Engineer: The target is ribosomal-protein-alanine acetyltransferase from Rhodospirillales.

Target sequence: MIELIPAGLVHAELLAGMHRVCFAEPWSANSMAEVLALAGSEGLIAVDGQSLSPAAQPPGPAGLVLWRRIFDEAEILTIAVLPPWRRAGLGARLLGAAMQSAARGGASTMFLEAAADNLPALALYESNGFTRVGLRKGYYGGVDAVTMSCRLDQTSVEA

Starting binder: MSYEEVMRELEEMKRILESPEAEDPAVLDEVEERLKELFRGPMEPEQEQALDEVYRMLLAAMA

Predicted starting complex, target first:
């Protein structure tokens, strides 16, 4: 059973460890704490089997999403699913929860970015109603950054 | 926008918010729109911190 729990400052080390598994340039625990302290930032941790003990195989912490809202706009700051839990819809579940929470907080639009060669992430975002709205050439060490957005009205969020 | 261009924009917004111009609601509305434009783009964690400072200043000025 995978449950989503609120991320807080007490989880900074856990979040950094999960991020390190998933990203070539991971955020430190201090960076995680600083991000969670930003005005309007929130996060969720996906937990399998009620265990926050890091593990190479289930059960354990399975994924994370952090986002931020300023005024009527929100942005995904980072999102990840650890390898043993991939390809089972957890990424869409995390993204949808962030979108719902941002909408309840007053956001009408959510933004995010991904490396242009991160095809699984781009496919996830497109299937959840995101469309491409911008490009920064070479932003990720020579790989373009694609900016995407999604309206958070009832039609978009219900998908 | 480059890292340096984002930081320059944020510093200019701080200057405006610390000046008598910030008493004008139209100036505050303009700063809000400029800030949201930066927010929509890619930002490194250090730039997120700088944006947060401006955001908190803007909220205080709007109160």
């Amino acid at each position: 059973m995978i449950e989503l729990i609120p991320a807080g400052l007490v989880h900074a080390e856990l979040l950094a460890g999960m991020h390190r598994v998933c990203f070539a340039e991971p955020w430190s625990a201090n960076s995680m704490a600083e991000v969670l302290a930003l005005a309007g930032s929130e996060g969720l941790i996906a937990v399998d089997g009620q265990s926050l003990s890091p593990a190479a195989q289930p059960p354990g912490p399975a994924g994370l999403v952090l986002w931020r809202r300023i005024f009527d706009e929100a942005e995904i700051l980072t999102i990840a699913v650890l390898p043993p839990w991939r390809r089972a819809g957890l990424g869409a579940r995390l993204l949808g929860a962030a979108m719902q929470s941002a909408a309840r907080g007053g956001a009408s639009t959510m933004f995010l970015e991904a490396a242009a060669d991160n095809l699984p992430a781009l496919a996830l975002y497109e299937s959840n109603g995101f469309t491409r709205v911008g490009l920064r050439k070479g932003y990720y060490g020579g790989v373009d950054a694609v900016t995407m957005s999604c309206r958070l009205d009832q039609t978009s969020v219900e998908a | 926008m480059s890292y340096e261009e984002v930081m320059r924009e944020l510093e200019e917004m701080k200057r405006i918010l610390e000046s008598p111009e910030a008493e004008d609601p139209a100036v505050l509305d303009e700063v809000e729109e400029r800030l949201k434009e930066l927010f929509r783009g890619p930002m490194e964690p250090e730039q997120e911190q700088a944006l947060d400072e401006v955001y908190r200043m803007l909220l205080a000025a709007m109160a």

Analyst: All structures and outcomes here are computed rather than measured, with binding changes reflecting how a prediction model rates each variant's interface.

Engineer: What does Phe39His/Pro42Tyr do in the first trial?

Analyst: The binder's Phe39, in helix 2, lies against target Arg68, Ile70, Glu73, Ala74 and Glu75, while its loop residue Pro42 meets target Glu113, Arg136 and Tyr139. Predicted affinity is essentially unchanged, so the parent sequence stays. His39 keeps only Arg68, Ile70 and Glu75. Tyr42 rests on Tyr139 and hydrogen-bonds through its backbone to Glu113 and Tyr139, so gains and losses may cancel.

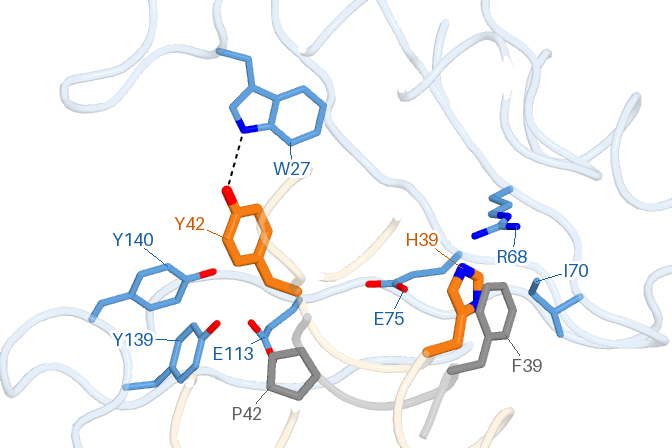
Phe39His/Pro42Tyr, with old side chains gray, new ones orange and target residues blue, including Arg68, Ile70, Glu113 and Tyr139. Throughout, dashed lines are the polar contacts of just the one model drawn; the text goes by what most predictions agree on, which may be fewer bonds.

Engineer: And Met1Ala/Phe39Tyr?

Analyst: Binder Met1 only grazes target Arg136, while Phe39 occupies the patch around target Ile70. Computed binding goes down sharply, and no reliable bound arrangement emerges. The patch may lack room for tyrosine's hydroxyl, though neither substitution is isolated.

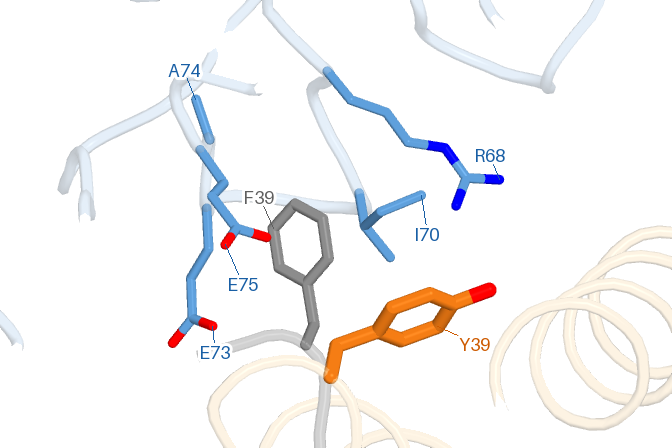
Phe39Tyr among target Arg68, Ile70, Glu73, Ala74 and Glu75.

Engineer: How does Pro42Tyr/Leu51Trp fare?

Analyst: Binder Pro42 sits by target Tyr139, and Leu51, in helix 3, lightly brushes target Arg68 and Ile70. The variant underperforms in silico and cannot be placed with confidence. Since Tyr42 is tolerated in the first trial, crowding by tryptophan is the likelier cause.

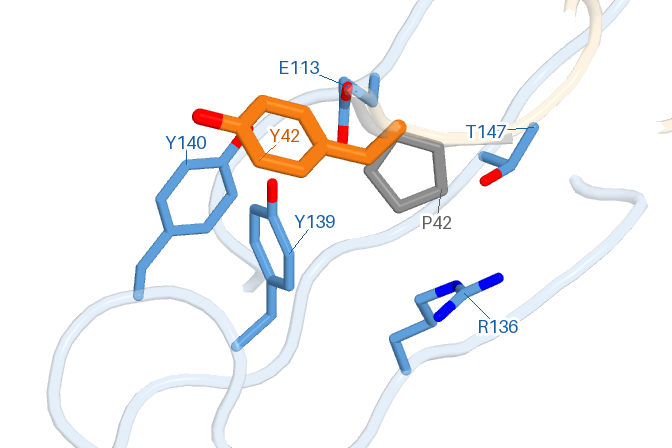
Pro42Tyr laid onto the parent's pose, near target Glu113, Arg136 and Tyr139.

Engineer: What about Lys36Ala/Pro42Ala?

Analyst: Binder Lys36 forms a salt bridge with target Asp72 and leans on Phe71 and Glu73 beside it; Pro42 covers the target's Tyr139 patch. Predicted affinity falls steeply. No dependable complex is modelled, plausibly because the short alanines give up a charge pair and packing at once.

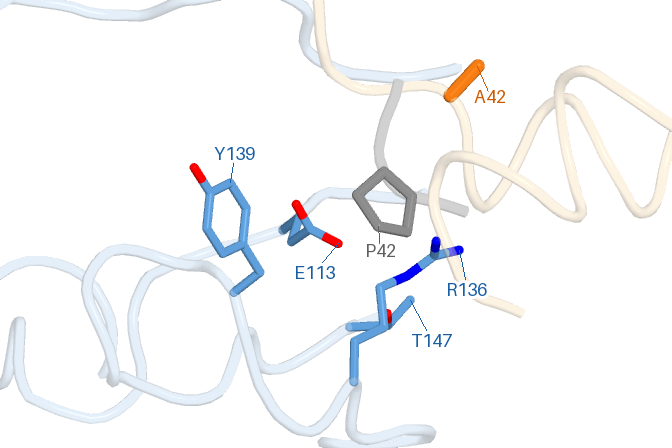
Pro42Ala beside target Glu113, Arg136 and Tyr139.

Engineer: What happens with Met62Lys?

Analyst: Met62, at the end of the binder's helix 3, rests on target Phe71. Predicted affinity rises, and this becomes the parent sequence. Lys62 only skims Phe71, while binder Leu35 gains contact with target Ile70. A small shift in seating may help, but the contacts offer no clear explanation.

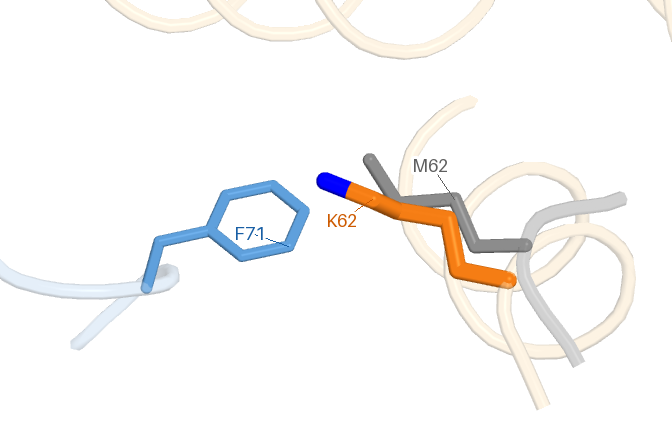
Met62Lys next to target Phe71.

Engineer: On that parent, what does Glu32Leu/Gly41Glu do?

Analyst: Binder Glu32 touches target Phe71 near the like-charged Asp72, and Gly41, in the binder's loop, grazes target Glu75, Glu113 and Arg136. The pair is far inferior by the score, with no trustworthy placement. Glu41 might be repelled by the target's glutamates or strain the loop, although Leu32 could also contribute.

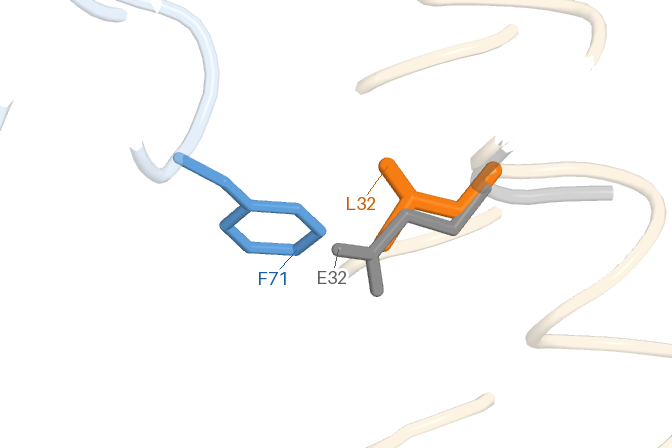
Glu32Leu beside target Phe71.

Engineer: And Gly41Ala/Glu48Pro?

Analyst: Binder Gly41 has only those glancing contacts, whereas Glu48 forms a salt bridge with target Arg68. Computed binding drops a long way, leaving the bound geometry uncertain. Proline removes the charge and lacks a backbone amide hydrogen, so it may distort helix 3. Losing glycine's flexibility could matter too.

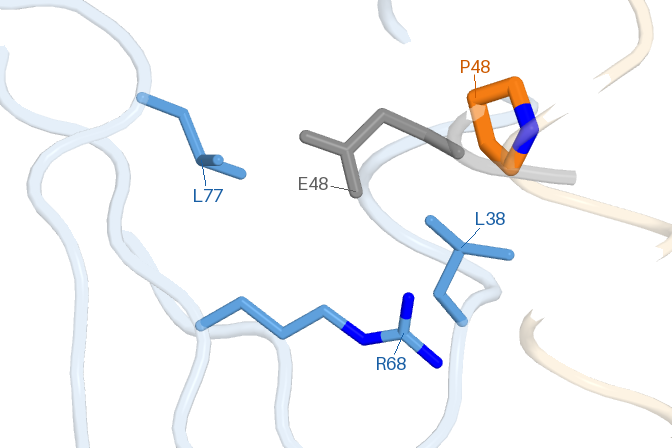
Glu48Pro near target Leu38, Arg68 and Leu77.

Engineer: What comes of Glu11Gln/Leu51Phe?

Analyst: Binder Glu11, in helix 1, makes no consistent target contact, and Leu51 just reaches target Arg68 and Ile70. Predicted affinity falls. Phe51 presses more fully on both, but binder Leu35 loses target Ile70 and binder Leu59 loses target Phe71. The ring may gain local contact at the expense of the wider fit.

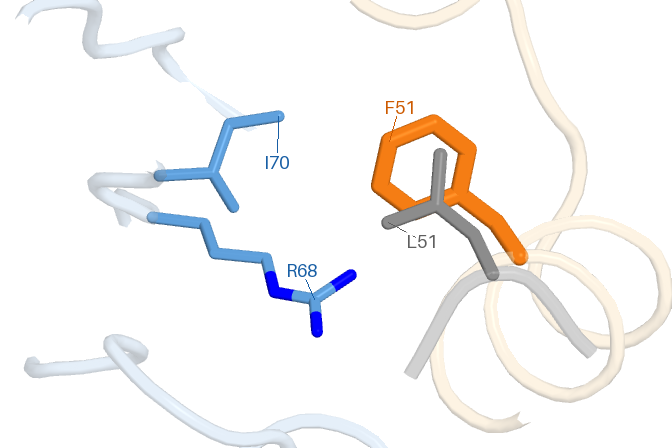
Leu51Phe with target Arg68 and Ile70.

Engineer: How about Met43Trp alone?

Analyst: Met43 lies in the binder's loop, with no regular partner on the target. The variant underperforms heavily in silico and has no convincing docked position. Contacts do not explain this; perhaps the large ring disturbs the loop's shape.

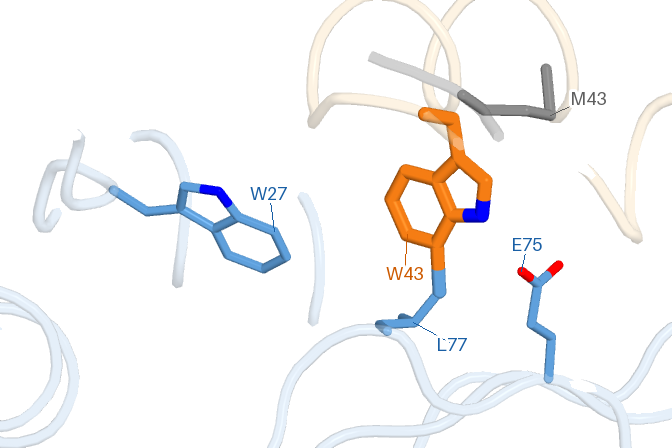
Met43Trp near target Trp27, Glu75 and Leu77.

Engineer: What does Phe39Asp/Glu48Val give?

Analyst: Binder Phe39 covers the patch around target Ile70, and Glu48 pairs with target Arg68. Computed binding goes down greatly, and the model finds no reliable complex. Aspartate replaces a broad ring with a negative charge near target Glu73 and Glu75, a probable mismatch, while valine removes a salt bridge and suits helices poorly.

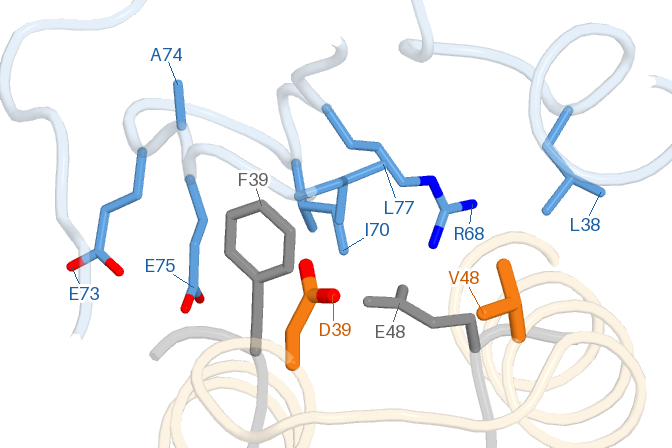
Phe39Asp/Glu48Val among target Leu38, Arg68, Ile70, Glu73 and Glu75.

Engineer: And Leu51Arg?

Analyst: Binder Leu51 makes only marginal contact with target Arg68 and Ile70. This substitution is much inferior by the score, and its placement is unresolved. A long cation near Arg68 may be both repelled and crowded. Together with the tryptophan and phenylalanine variants, it suggests limited room here.

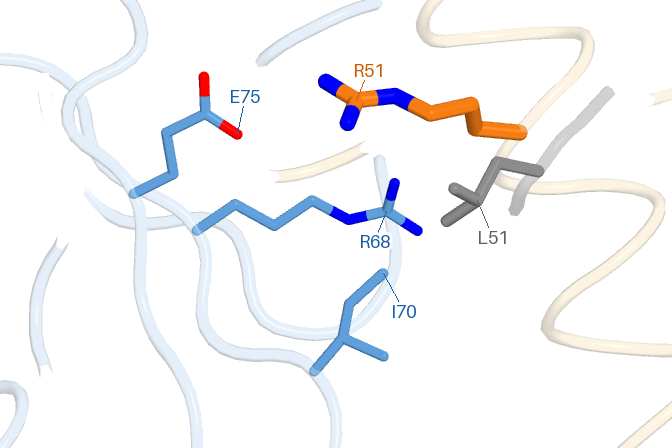
Leu51Arg beside target Arg68, Ile70 and Glu75.

Engineer: Where does Pro42Asp/Tyr55Phe land?

Analyst: Binder Pro42 meets target Glu113, Arg136 and Tyr139, and Tyr55, in helix 3, lies on target Ala39, Ile70 and Phe71. Computed binding goes up, and both substitutions enter the parent sequence. Asp42 hydrogen-bonds to Tyr139 despite Glu113's nearby negative charge, and Phe55 keeps tyrosine's partners. Binder Glu48 and Lys62 settle against target Leu38 and Phe71 respectively, while binder Leu35 leaves Ile70. Either the new hydrogen bond or a less polar ring on a greasy patch could be responsible.

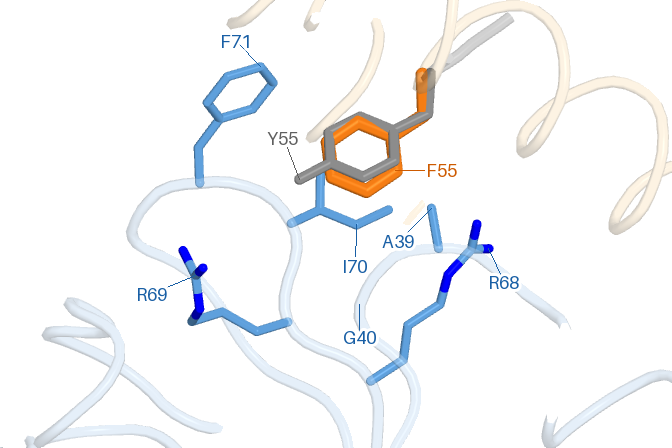
Tyr55Phe with target Ala39, Ile70 and Phe71.

Engineer: What follows from Glu44Arg/Glu48Ala?

Analyst: Binder Glu44, in the loop, has no lasting target contact; Glu48 touches target Leu38 and pairs with target Arg68. Predicted affinity falls. Arg44 finds no steady partner, and Ala48 hardly reaches Leu38 or Arg68. The lost salt bridge may cost something, but so may reversing a loop charge.

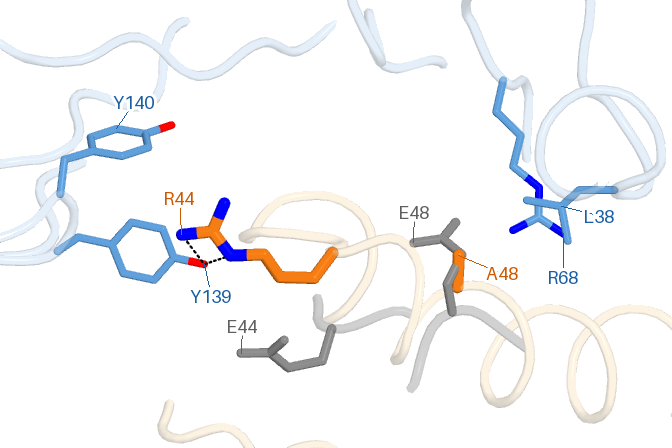
Glu44Arg/Glu48Ala with target Leu38, Arg68, Tyr139 and Tyr140.

Engineer: How does Phe39His/Met43Trp compare?

Analyst: Binder Phe39 still spans target Arg68, Ile70 and Glu73 through Glu75, while Met43 has no stable contact. The pair is inferior by the score. His39 retains only Arg68 and Ile70, Trp43 stays unengaged, and binder Asp42 adds a backbone hydrogen bond to target Tyr139. Tryptophan is suspect given its result alone, and histidine's smaller footprint may contribute.

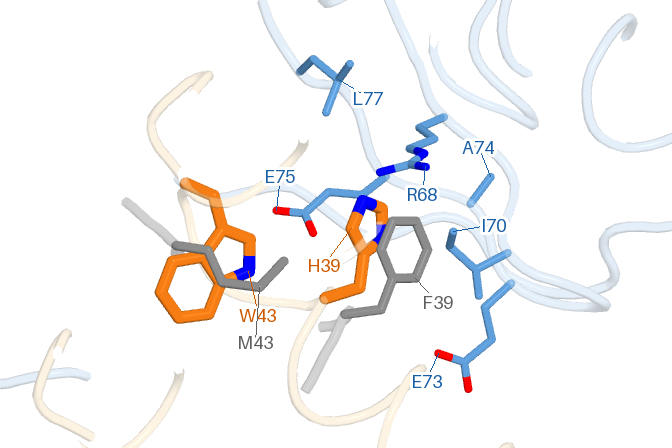
Phe39His/Met43Trp near target Arg68, Ile70, Glu73 and Glu75.

Engineer: And Met43Trp/Pro45Leu?

Analyst: Neither binder residue holds a steady target contact in this parent, although Pro45, at the start of helix 3, touches target Trp27 in the starting design. Computed binding goes down steeply. Leu45 reaches target Glu34 and binder Lys36 meets target Phe71, but binder Phe39 loses target Glu73, Ala74 and Glu75. Trp43, still without a partner, may reshape the loop and displace Phe39.

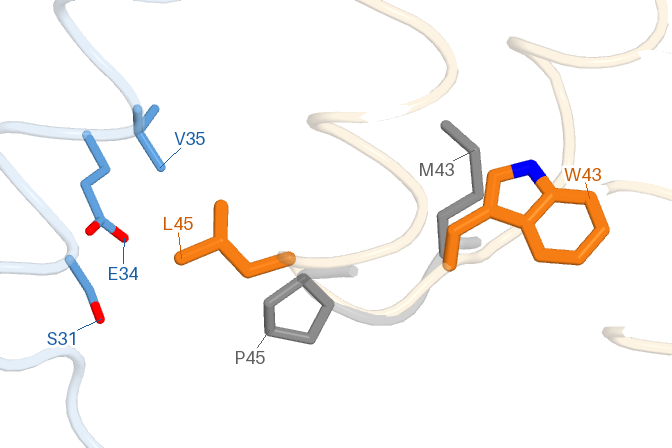
Met43Trp/Pro45Leu with target Ser31, Glu34 and Val35.

Engineer: What about Pro45Leu/Glu48Ala?

Analyst: Binder Pro45 is unengaged, and Glu48 has its contact with target Leu38 and its bridge to target Arg68. The variant outperforms the parent sequence in silico and replaces it. Leu45 lies against Ser31 and Glu34 on a target helix, while Ala48 only brushes Leu38 and Arg68. The added packing seems to outweigh any cost of losing the bridge. Each substitution also appears in an earlier losing pair, so a pair's result can mislead about its members.

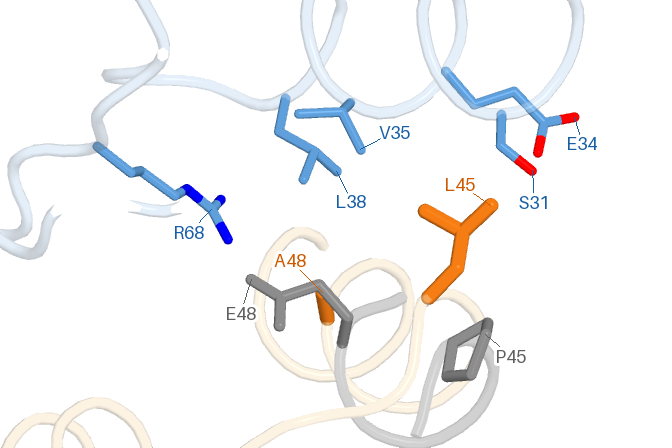
Pro45Leu/Glu48Ala beside target Ser31, Glu34, Leu38 and Arg68.

Engineer: What does Phe55His do?

Analyst: Binder Phe55 sits on target Ala39, Ile70 and Phe71. Predicted affinity falls sharply. His55 keeps Ile70 and Phe71 but loses Ala39, suggesting that a smaller, more polar ring covers this hydrophobic surface poorly.

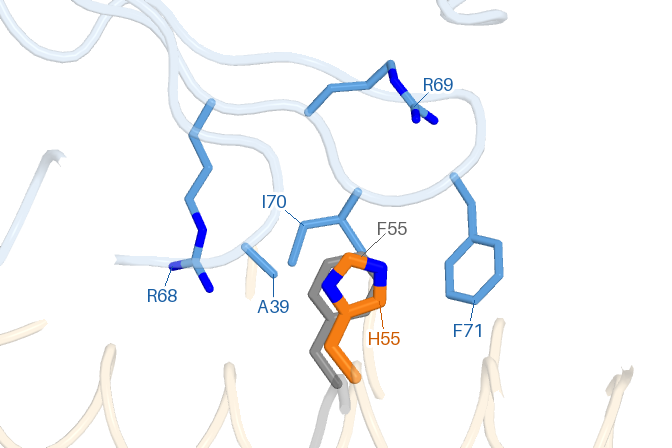
Phe55His among target Ala39, Ile70 and Phe71.

Engineer: And Leu45Pro?

Analyst: Binder Leu45 rests on target Ser31 and Glu34. Restoring proline is far inferior by the score. Pro45 makes no steady contact, and because nothing else is substituted, this supports a real contribution from leucine to predicted binding when position 48 is alanine.

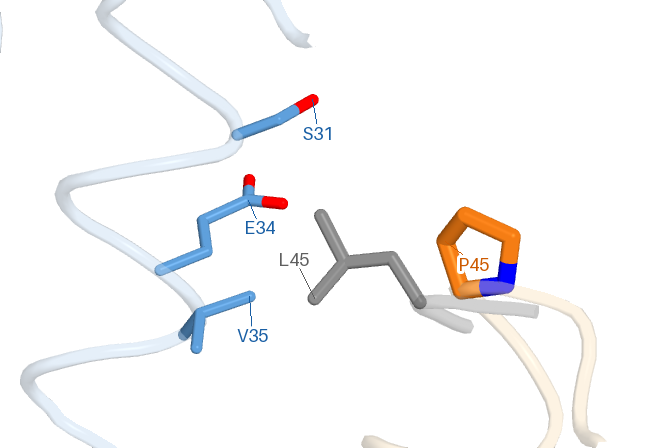
Leu45Pro near target Ser31, Glu34 and Val35.

Engineer: Which design is best overall?

Analyst: The one carrying Pro42Asp/Pro45Leu/Glu48Ala/Tyr55Phe/Met62Lys. Its predicted affinity is far above that of the start, and its interface is modelled with confidence.

Final binder: MSYEEVMRELEEMKRILESPEAEDPAVLDEVEERLKELFRGDMELEQAQALDEVFRMLLAAKA

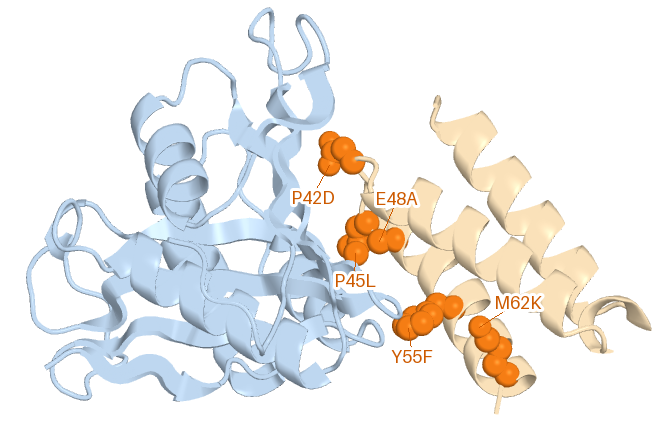
The final complex, with the target pale blue, the binder pale orange and side chains that differ from the start as orange spheres.

Engineer: What does this target want from a binder?

Analyst: The predictions favor hydrophobic coverage around target Ile70 and Phe71. Phenylalanines at binder positions 39 and 55 supply it, with the binder's Glu32, Leu58, Leu59 and Lys62 also gathered around Phe71. Complementary charges border that core: binder Lys36, Arg40 and Asp52 pair with target Asp72, Glu73 and Arg68 respectively. Binder Gln49 hydrogen-bonds to target Glu34, and binder Arg56 to the backbone of target Ala37, though these polar contacts are not tested individually.

Toward the edge, the predictions favor leucine at binder position 45, against target Ser31 and Glu34, and with it alanine suffices at 48. Aspartate at 42 offers a hydrogen bond to target Tyr139, although its benefit is not separated from that of Phe55.

In the binder, they disfavor histidine at 55, tryptophan at 43 and side chains larger than leucine at 51. On the weaker evidence of paired substitutions, they also favor keeping Lys36 and Gly41, and avoiding tyrosine or aspartate at 39 and proline at 48.